Q: The target here is the toxin HicA from Actinomycetota, possibly one domain of it. What kind of protein is it? The target sequence is: MTKQKAIIKALRKAAKARNMPFEQAPRKGGNHDIWLLDGKMIVIPRHKEIPELTTASIYKQAAEKLGKDWWK

A: HicA toxins are small RNA-cutting proteins from bacterial toxin–antitoxin systems. No laboratory affinity measurements support anything said here about binding; the structures and the outcomes alike are computed predictions.

Q: The binder is a 77-residue minibinder. Which part of the target does it meet? The starting binder sequence is: SKEERDRIFKELGIIIYSTLSKMSLDDAQRVALALIKAAYAVVKNSDSEQIREDGNRFIDLVADIGAELYLEAERRQ

The predicted pose of the binder on its target:
Amino acid sequence: MTKQKAIIKALRKAAKARNMPFEQAPRKGGNHDIWLLDGKMIVIPRHKEIPELTTASIYKQAAEKLGKDWWK
Amino acid sequence: SKEERDRIFKELGIIIYSTLSKMSLDDAQRVALALIKAAYAVVKNSDSEQIREDGNRFIDLVADIGAELYLEAERRQ
Repeated sequence: MTKQKAIIKALRKAAKARNMPFEQAPRKGGNHDIWLLDGKMIVIPRHKEIPELTTASIYKQAAEKLGKDWWK
Repeated sequence: SKEERDRIFKELGIIIYSTLSKMSLDDAQRVALALIKAAYAVVKNSDSEQIREDGNRFIDLVADIGAELYLEAERRQ
């Protein structure tokens, strides 16, 4: 399990290093938070703890902008 | 009616899952995100509370299907 906060922190750090905006898209309700990484939508489950396979899926969503294996 | 809307969303979920499961995982993810992006825009721009509720429900439906397909692909490997 990986904390949602840790996923967001990793994304924010990597985006900052590459001078890309990373900001949360506002959303009322629902079971997912939506973030915008340089205009690309990143969808993250609205849970404190995220399963490892789901965490990997989120990182792969971002790889288009942040590069292959960026989270390593 | 609520019953009819629930039935429609169940049928829609079956159609979306069936369609996306026939694609590569990369293509299915790309399509799922495009659907979510379109629904998000509808929710943000609609004056109708019912459309906003349906759009929000659609976003979660597609996101859950995308996650399901990813997990299924990992199990087969």

A: The modelled site combines three surfaces on the target: a loop from A25 to N31, strand residues including H32, I34, M41, V43 and P45, and a helix running from L53 to Q61. It mixes greasy patches with positive charge from R27, K28, K40 and K60. The binder covers it with its helices 2 and 3. From helix 2, I36 and K37 pack on strand residues and Y40 reaches the loop. From helix 3, N56, I59 and D60 meet the loop, A63 sits on H32, and Y70, L71 and E74 lie along the target's helix.

Q: Start with A32K, on the binder's helix 2. Does it reduce the binder's affinity for the target?

A: Yes, predicted affinity decreases, so the starting design stays the running best. A32 has no steady target contact, and K32 only just reaches the target's Q61. Binder I36 also picks up packing on M41, so the contacts don't account for the loss. One possible reason is that another positive charge suits a site already rich in lysine and arginine poorly.

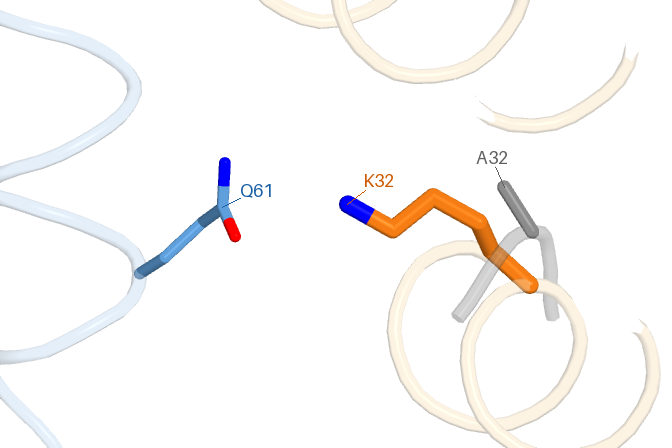
A32K in close-up, with the old side chain in gray, the new one in orange and the target's Q61 in blue. These views use one predicted model apiece and draw its polar contacts as dashes; the discussion ignores those that don't recur across predictions.

Q: Judge the N56S/A63L mutant, with both substitutions on helix 3: does binding to the target drop?

A: Yes, it is predicted to drop a long way, and neither substitution is kept. In the running best, the backbone of N56 hydrogen-bonds to target R27, while the small A63 packs on H32. With both changed, the model no longer places the binder reliably. Leucine's extra bulk may be hard to fit at 63, but this pair can't separate its effect from that of N56S.

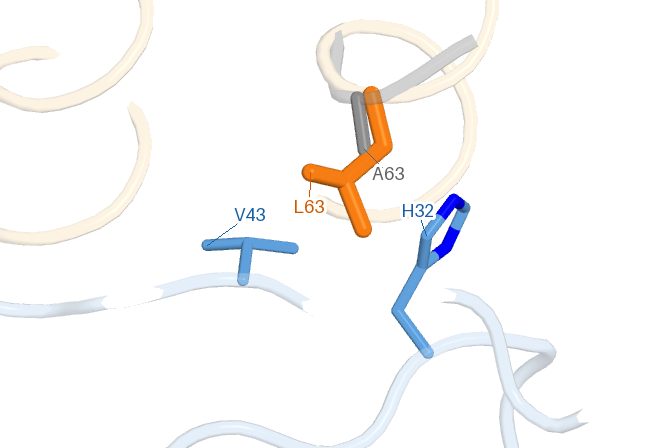
A63L, laid onto the earlier design's pose, near the target's H32 and V43.

Q: Now A63Q by itself. Does it leave binding unchanged?

A: No, binding is predicted to go down, and by a large margin; A63 stays. The alanine's packing on target H32 is replaced by no dependable placement at all. Here the substitution stands alone, so the loss belongs to it. Glutamine is both larger and more polar than alanine, and either property could be the problem.

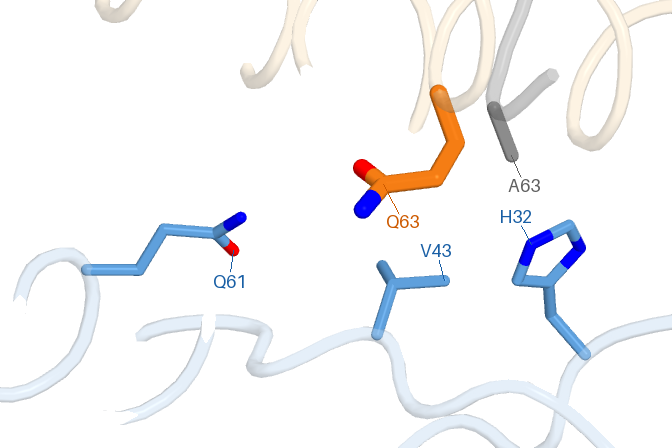
A63Q beside the target's H32, V43 and Q61.

Q: Classify the effect of D60Y, also on helix 3, on interface affinity: enhancing, neutral, or detrimental?

A: Detrimental, and strongly so, by prediction. D60 is kept. It forms a salt bridge with target R27, packs on G30 and N31, and hydrogen-bonds to H32 and to the backbone of N31. With Y60 the binding pose becomes unreliable. Tyrosine has no negative charge with which to answer R27, which probably contributes.

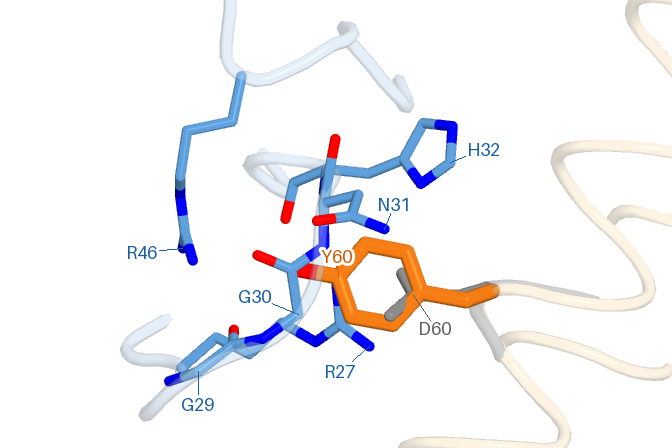
D60Y, laid onto the earlier design's pose, near the target's R27, G29, G30, N31, H32 and R46.

Q: Predict the direction in which F58L, on helix 3, shifts affinity for the target.

A: Upward; affinity likely rises, and L58 is carried forward into a new running best. Neither F58 nor L58 has a steady contact with the target, so the interface offers no explanation. Any benefit would have to be indirect, and the contacts don't show how it arises.

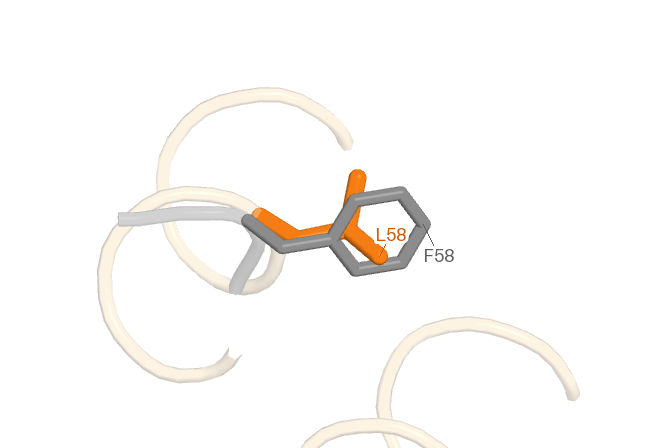
F58L in close-up, with no target residue near enough to be drawn.

Q: Is L33W/E74M, one substitution on helix 2 and one on helix 3, expected to increase the affinity of the binder for the target?

A: No; a large decrease is expected, and the running best keeps L33 and E74. L33 lies only at the edge of target K40, M41 and V43. W33 packs on V43 and Q61 and hydrogen-bonds to the backbone of M41, while binder D64 gains a hydrogen bond to H32. On the other side, E74 packs on L53 and M74 hardly meets it. The added contacts make the size of the fall hard to explain, and the pair doesn't show which substitution is responsible.

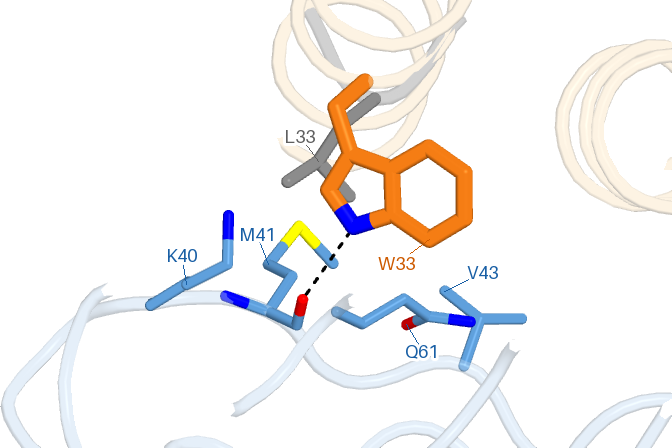
L33W near the target's K40, M41, V43 and Q61.

Q: Does Y40W/K44E, both on helix 2, reduce the binder's affinity for the target?

A: Yes, predicted affinity decreases greatly, so Y40 and K44 remain. Y40 packs on target A25, P26, I34 and M41 and hydrogen-bonds to the backbone of P26. W40 keeps that hydrogen bond but packs only on A25 and I34. K44 grazes P26, whereas E44 comes near R27 and K28 without firm contact. Binder E74 also loses its packing on L53. Tryptophan's different size and shape may fit less well than tyrosine's, though K44E could share the blame.

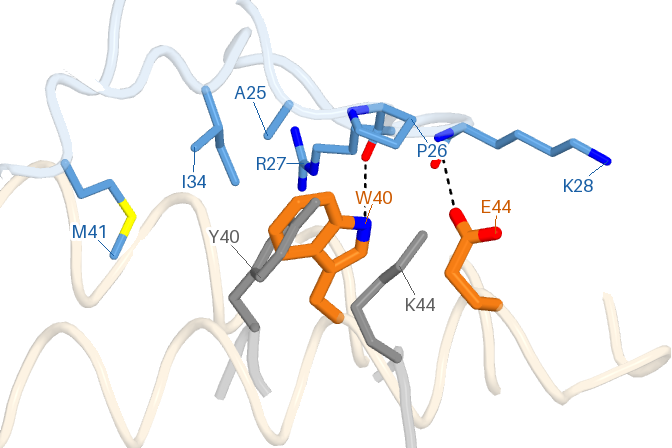
Y40W and K44E near the target's A25, P26, R27, K28, I34 and M41.

Q: Judge the Y40L/Y70W mutant, which spans helices 2 and 3: does binding to the target drop?

A: Yes, a large drop is predicted, and both tyrosines stay. L40 packs only on target I34, losing A25, P26, M41 and the hydrogen bond to the backbone of P26. W70 keeps Y70's packing on S57 and K60 and adds Q61, while E74 again loses L53. Leucine has no hydroxyl and is smaller than tyrosine, which fits the thinner contact at 40, but the two effects aren't separated.

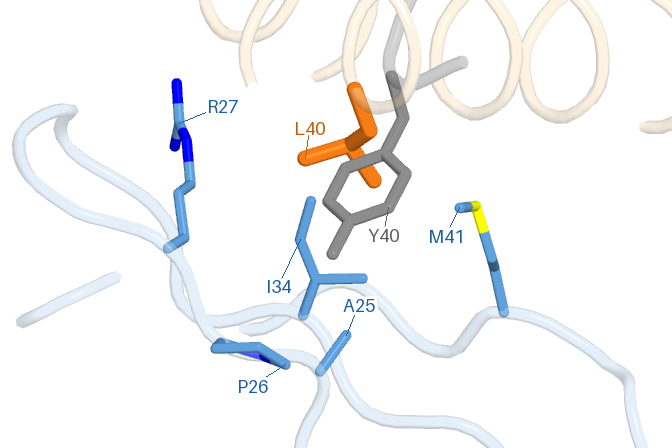
Y40L near the target's A25, P26, R27, I34 and M41.

Q: Does A67F/E74L, both on helix 3, leave binding unchanged?

A: No, binding is predicted to go up, and both substitutions enter the running best. A67 has no steady target contact; F67 packs on H32, V43, P45, T54, S57 and I58. L74 packs on L53, as E74 does, and D64 gains a hydrogen bond to H32. A large aromatic side chain probably suits this partly greasy pocket, although the pair doesn't divide the credit.

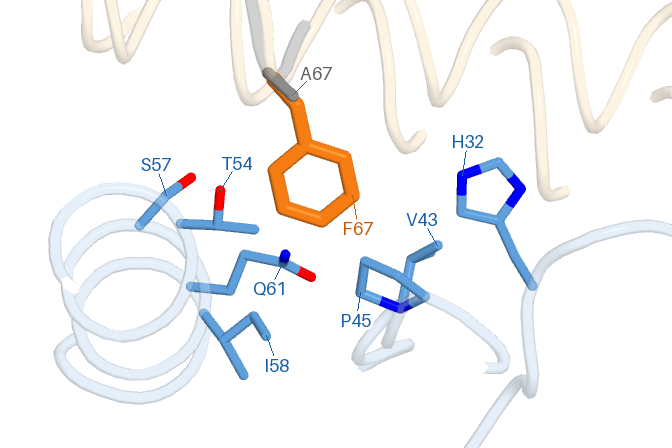
A67F among the target's H32, V43, P45, T54, S57, I58 and Q61.

Q: Classify the effect of D47S/Y70A, with 47 in a loop and 70 on helix 3: enhancing, neutral, or detrimental?

A: Enhancing, by prediction, and both substitutions are carried forward. The contacts don't explain why. Neither D47 nor S47 steadily touches the target. Y70 packs on S57 and K60, while A70 only brushes S57. Binder Q29 and I36 also lose their packing on Q61 and V43. The result shows that fewer contacts need not mean a worse prediction, but not which substitution helps.

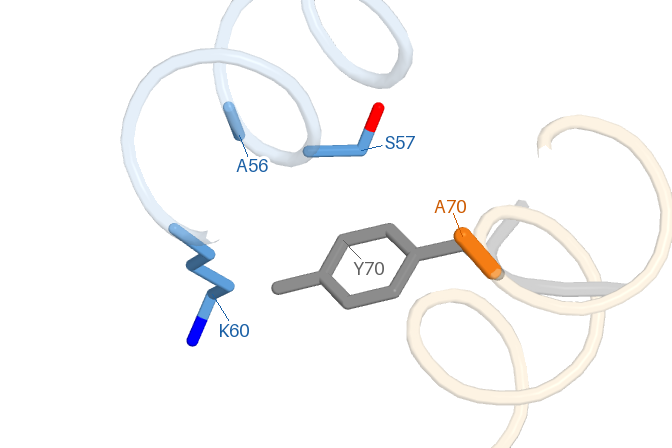
Y70A near the target's A56, S57 and K60.

Q: Predict the direction in which N56S/A63R shifts affinity for the target.

A: Downward; affinity likely drops sharply, and N56 and A63 stay. In the running best, the backbone of N56 hydrogen-bonds to R27 and to the backbone of K28, and A63 packs on H32. The double mutant has no dependable pose. Arginine is long and positively charged, so it may fit poorly where alanine sits, but N56S changes alongside it.

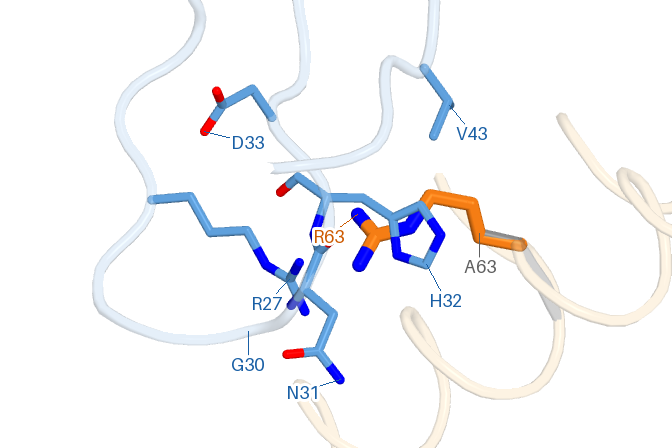
A63R, laid onto the earlier design's pose, near the target's R27, G30, N31, H32, D33 and V43.

Q: Is F67D/L74E expected to increase the affinity of the binder for the target?

A: No; a large decrease is expected, and F67 and L74 are retained. F67 packs on H32, V43, P45, T54 and I58, whereas D67 has only a hydrogen bond to H32. L74 packs on L53, S57 and K60; E74 packs on E52 and L53 and hydrogen-bonds to the backbone of E52. The whole pose shifts. Binder D26 gains a salt bridge with K60, but Y40 loses A25 and its hydrogen bond to P26. Swapping two greasy side chains for charged ones likely costs packing that the new polar contacts don't repay.

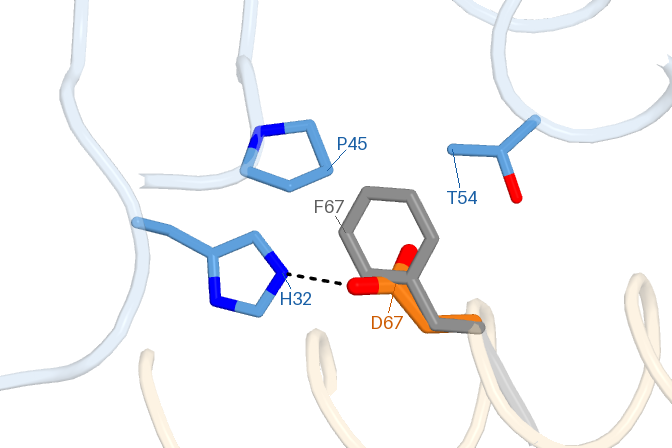
F67D near the target's H32, P45 and T54, with the old binder laid onto the new pose.

Q: D60Y again, this time on the current running best. Does it reduce the binder's affinity for the target?

A: Yes, predicted affinity again decreases greatly, and D60 stays. In this background D60 keeps its salt bridge with R27 and its hydrogen bonds to H32 and the backbone of N31, and packs on G30, N31 and H32. Y60 once more leaves no trustworthy pose. The repeated loss fits the idea that the acid's charge matters here.

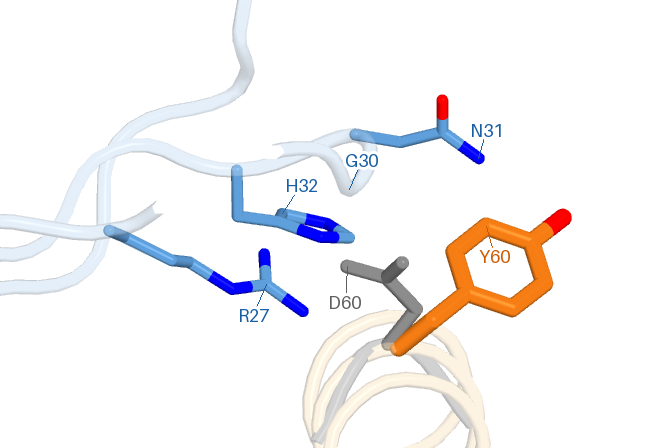
D60Y, laid onto the earlier design's pose, near the target's R27, G30, N31 and H32.

Q: Judge the I36V/D60N mutant: does binding to the target drop?

A: Yes, a large drop is predicted, and neither substitution is kept. N60 is close to aspartate in size but uncharged: it hydrogen-bonds to R27 and packs on G30, without the salt bridge or the links to N31 and H32. V36 packs on M41, where I36 makes only slight contact. Elsewhere Y40 loses I34 and M41, though Q29 gains hydrogen bonds to K40 and Q61. Losing the negative charge is a likely factor, with I36V as a possible partner in it.

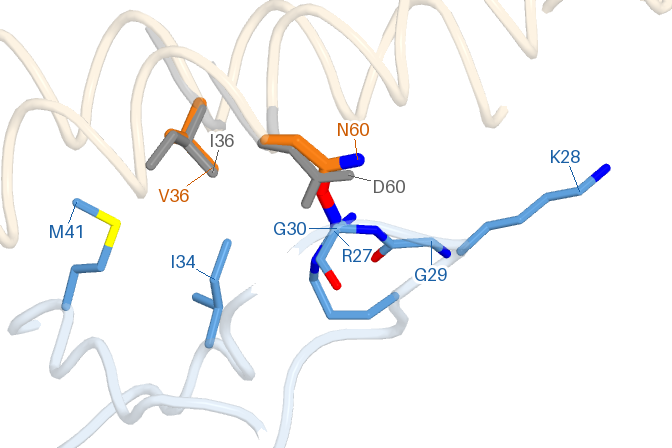
D60N and I36V near the target's R27, K28, G29, G30, I34 and M41, with the old binder laid onto the new pose.

Q: Does F67Q/R75I, both on helix 3, leave binding unchanged?

A: No, binding is predicted to go down by a large margin, so F67 and R75 remain. Q67 packs only on T54, giving up H32, V43, P45 and I58. Position 75 just reaches L53 with either side chain. Glutamine is polar and lacks an aromatic ring, so it probably fills the pocket poorly, though R75I can't be ruled out as a contributor.

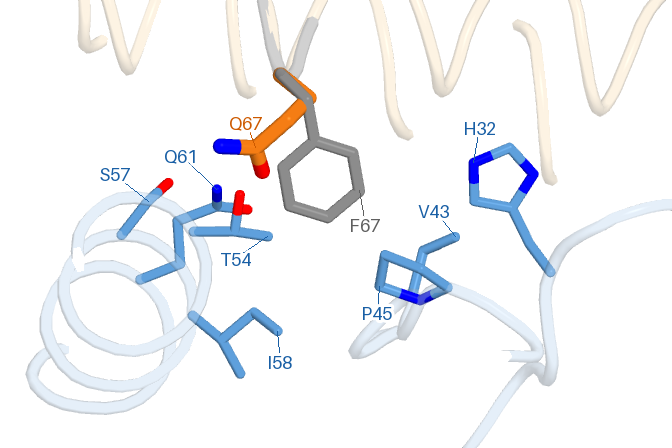
F67Q among the target's H32, V43, P45, T54, S57, I58 and Q61.

Q: Classify the effect of L33I/F67L on interface affinity: enhancing, neutral, or detrimental?

A: Detrimental, again by a large predicted margin, and the running best is unchanged. L67 is greasy but smaller than phenylalanine, and it too packs only on T54. I33, like L33, sits at the fringe of M41 and V43. I36 gains packing on M41 while Y40 loses it. The smaller side chain at 67 may leave the pocket underfilled, but L33I changes at the same time.

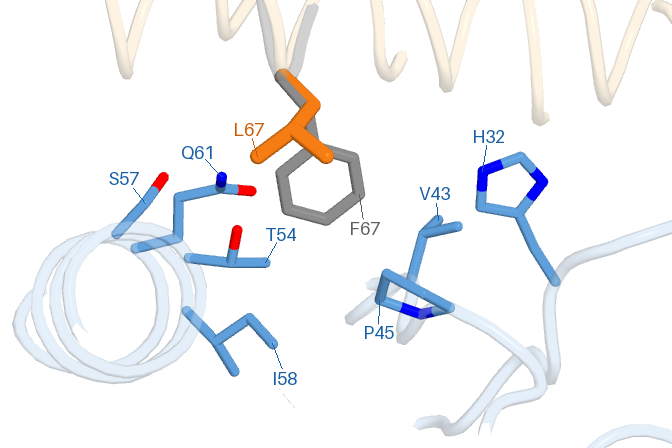
F67L among the target's H32, V43, P45, T54, S57, I58 and Q61.

Q: Which design is the overall best, and how does it compare with the start?

A: It is the running best carrying D47S, F58L, A67F, Y70A and E74L, predicted to bind far better than the starting design. The final binder sequence is: SKEERDRIFKELGIIIYSTLSKMSLDDAQRVALALIKAAYAVVKNSSSEQIREDGNRLIDLVADIGFELALEALRRQ

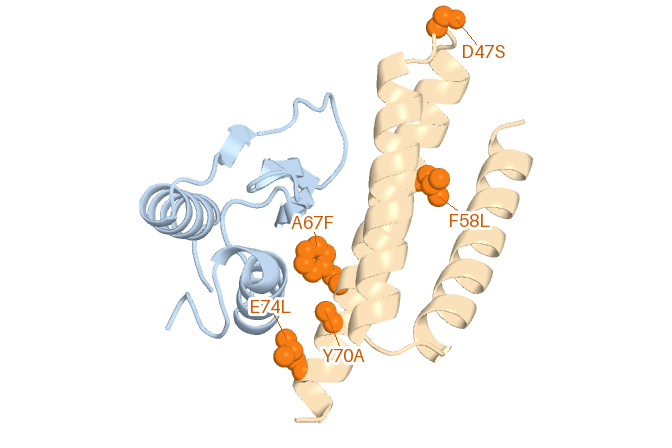
The whole final complex, with the target in pale blue, the binder in pale orange and the side chains that differ from the start as orange spheres.

Q: So what does this target want from a binder?

A: The predictions favor a negative charge at binder position 60, facing R27, N31 and H32: tyrosine fails there twice on its own, and asparagine fails alongside I36V. They favor a small residue at 63, against H32. Glutamine alone is enough to spoil it, and leucine and arginine fare no better, each paired with N56S. At 67 they favor a large aromatic side chain over the target's H32, V43, P45, T54 and I58; aspartate, glutamine and leucine all do far worse, though each has a partner substitution. Tyrosine looks best at 40, packing on A25, P26, I34 and M41 and bonding to the backbone of P26, but its replacements were also tested only in pairs.

Position 74 seems to suit leucine, which packs on L53, S57 and K60, with the same caution about pairs. What to avoid is bulk at 63, loss of the acid at 60, and polar or undersized side chains at 67. Contacts aren't the whole story, either: F58L and D47S/Y70A are predicted to help without any gain at the interface that explains it.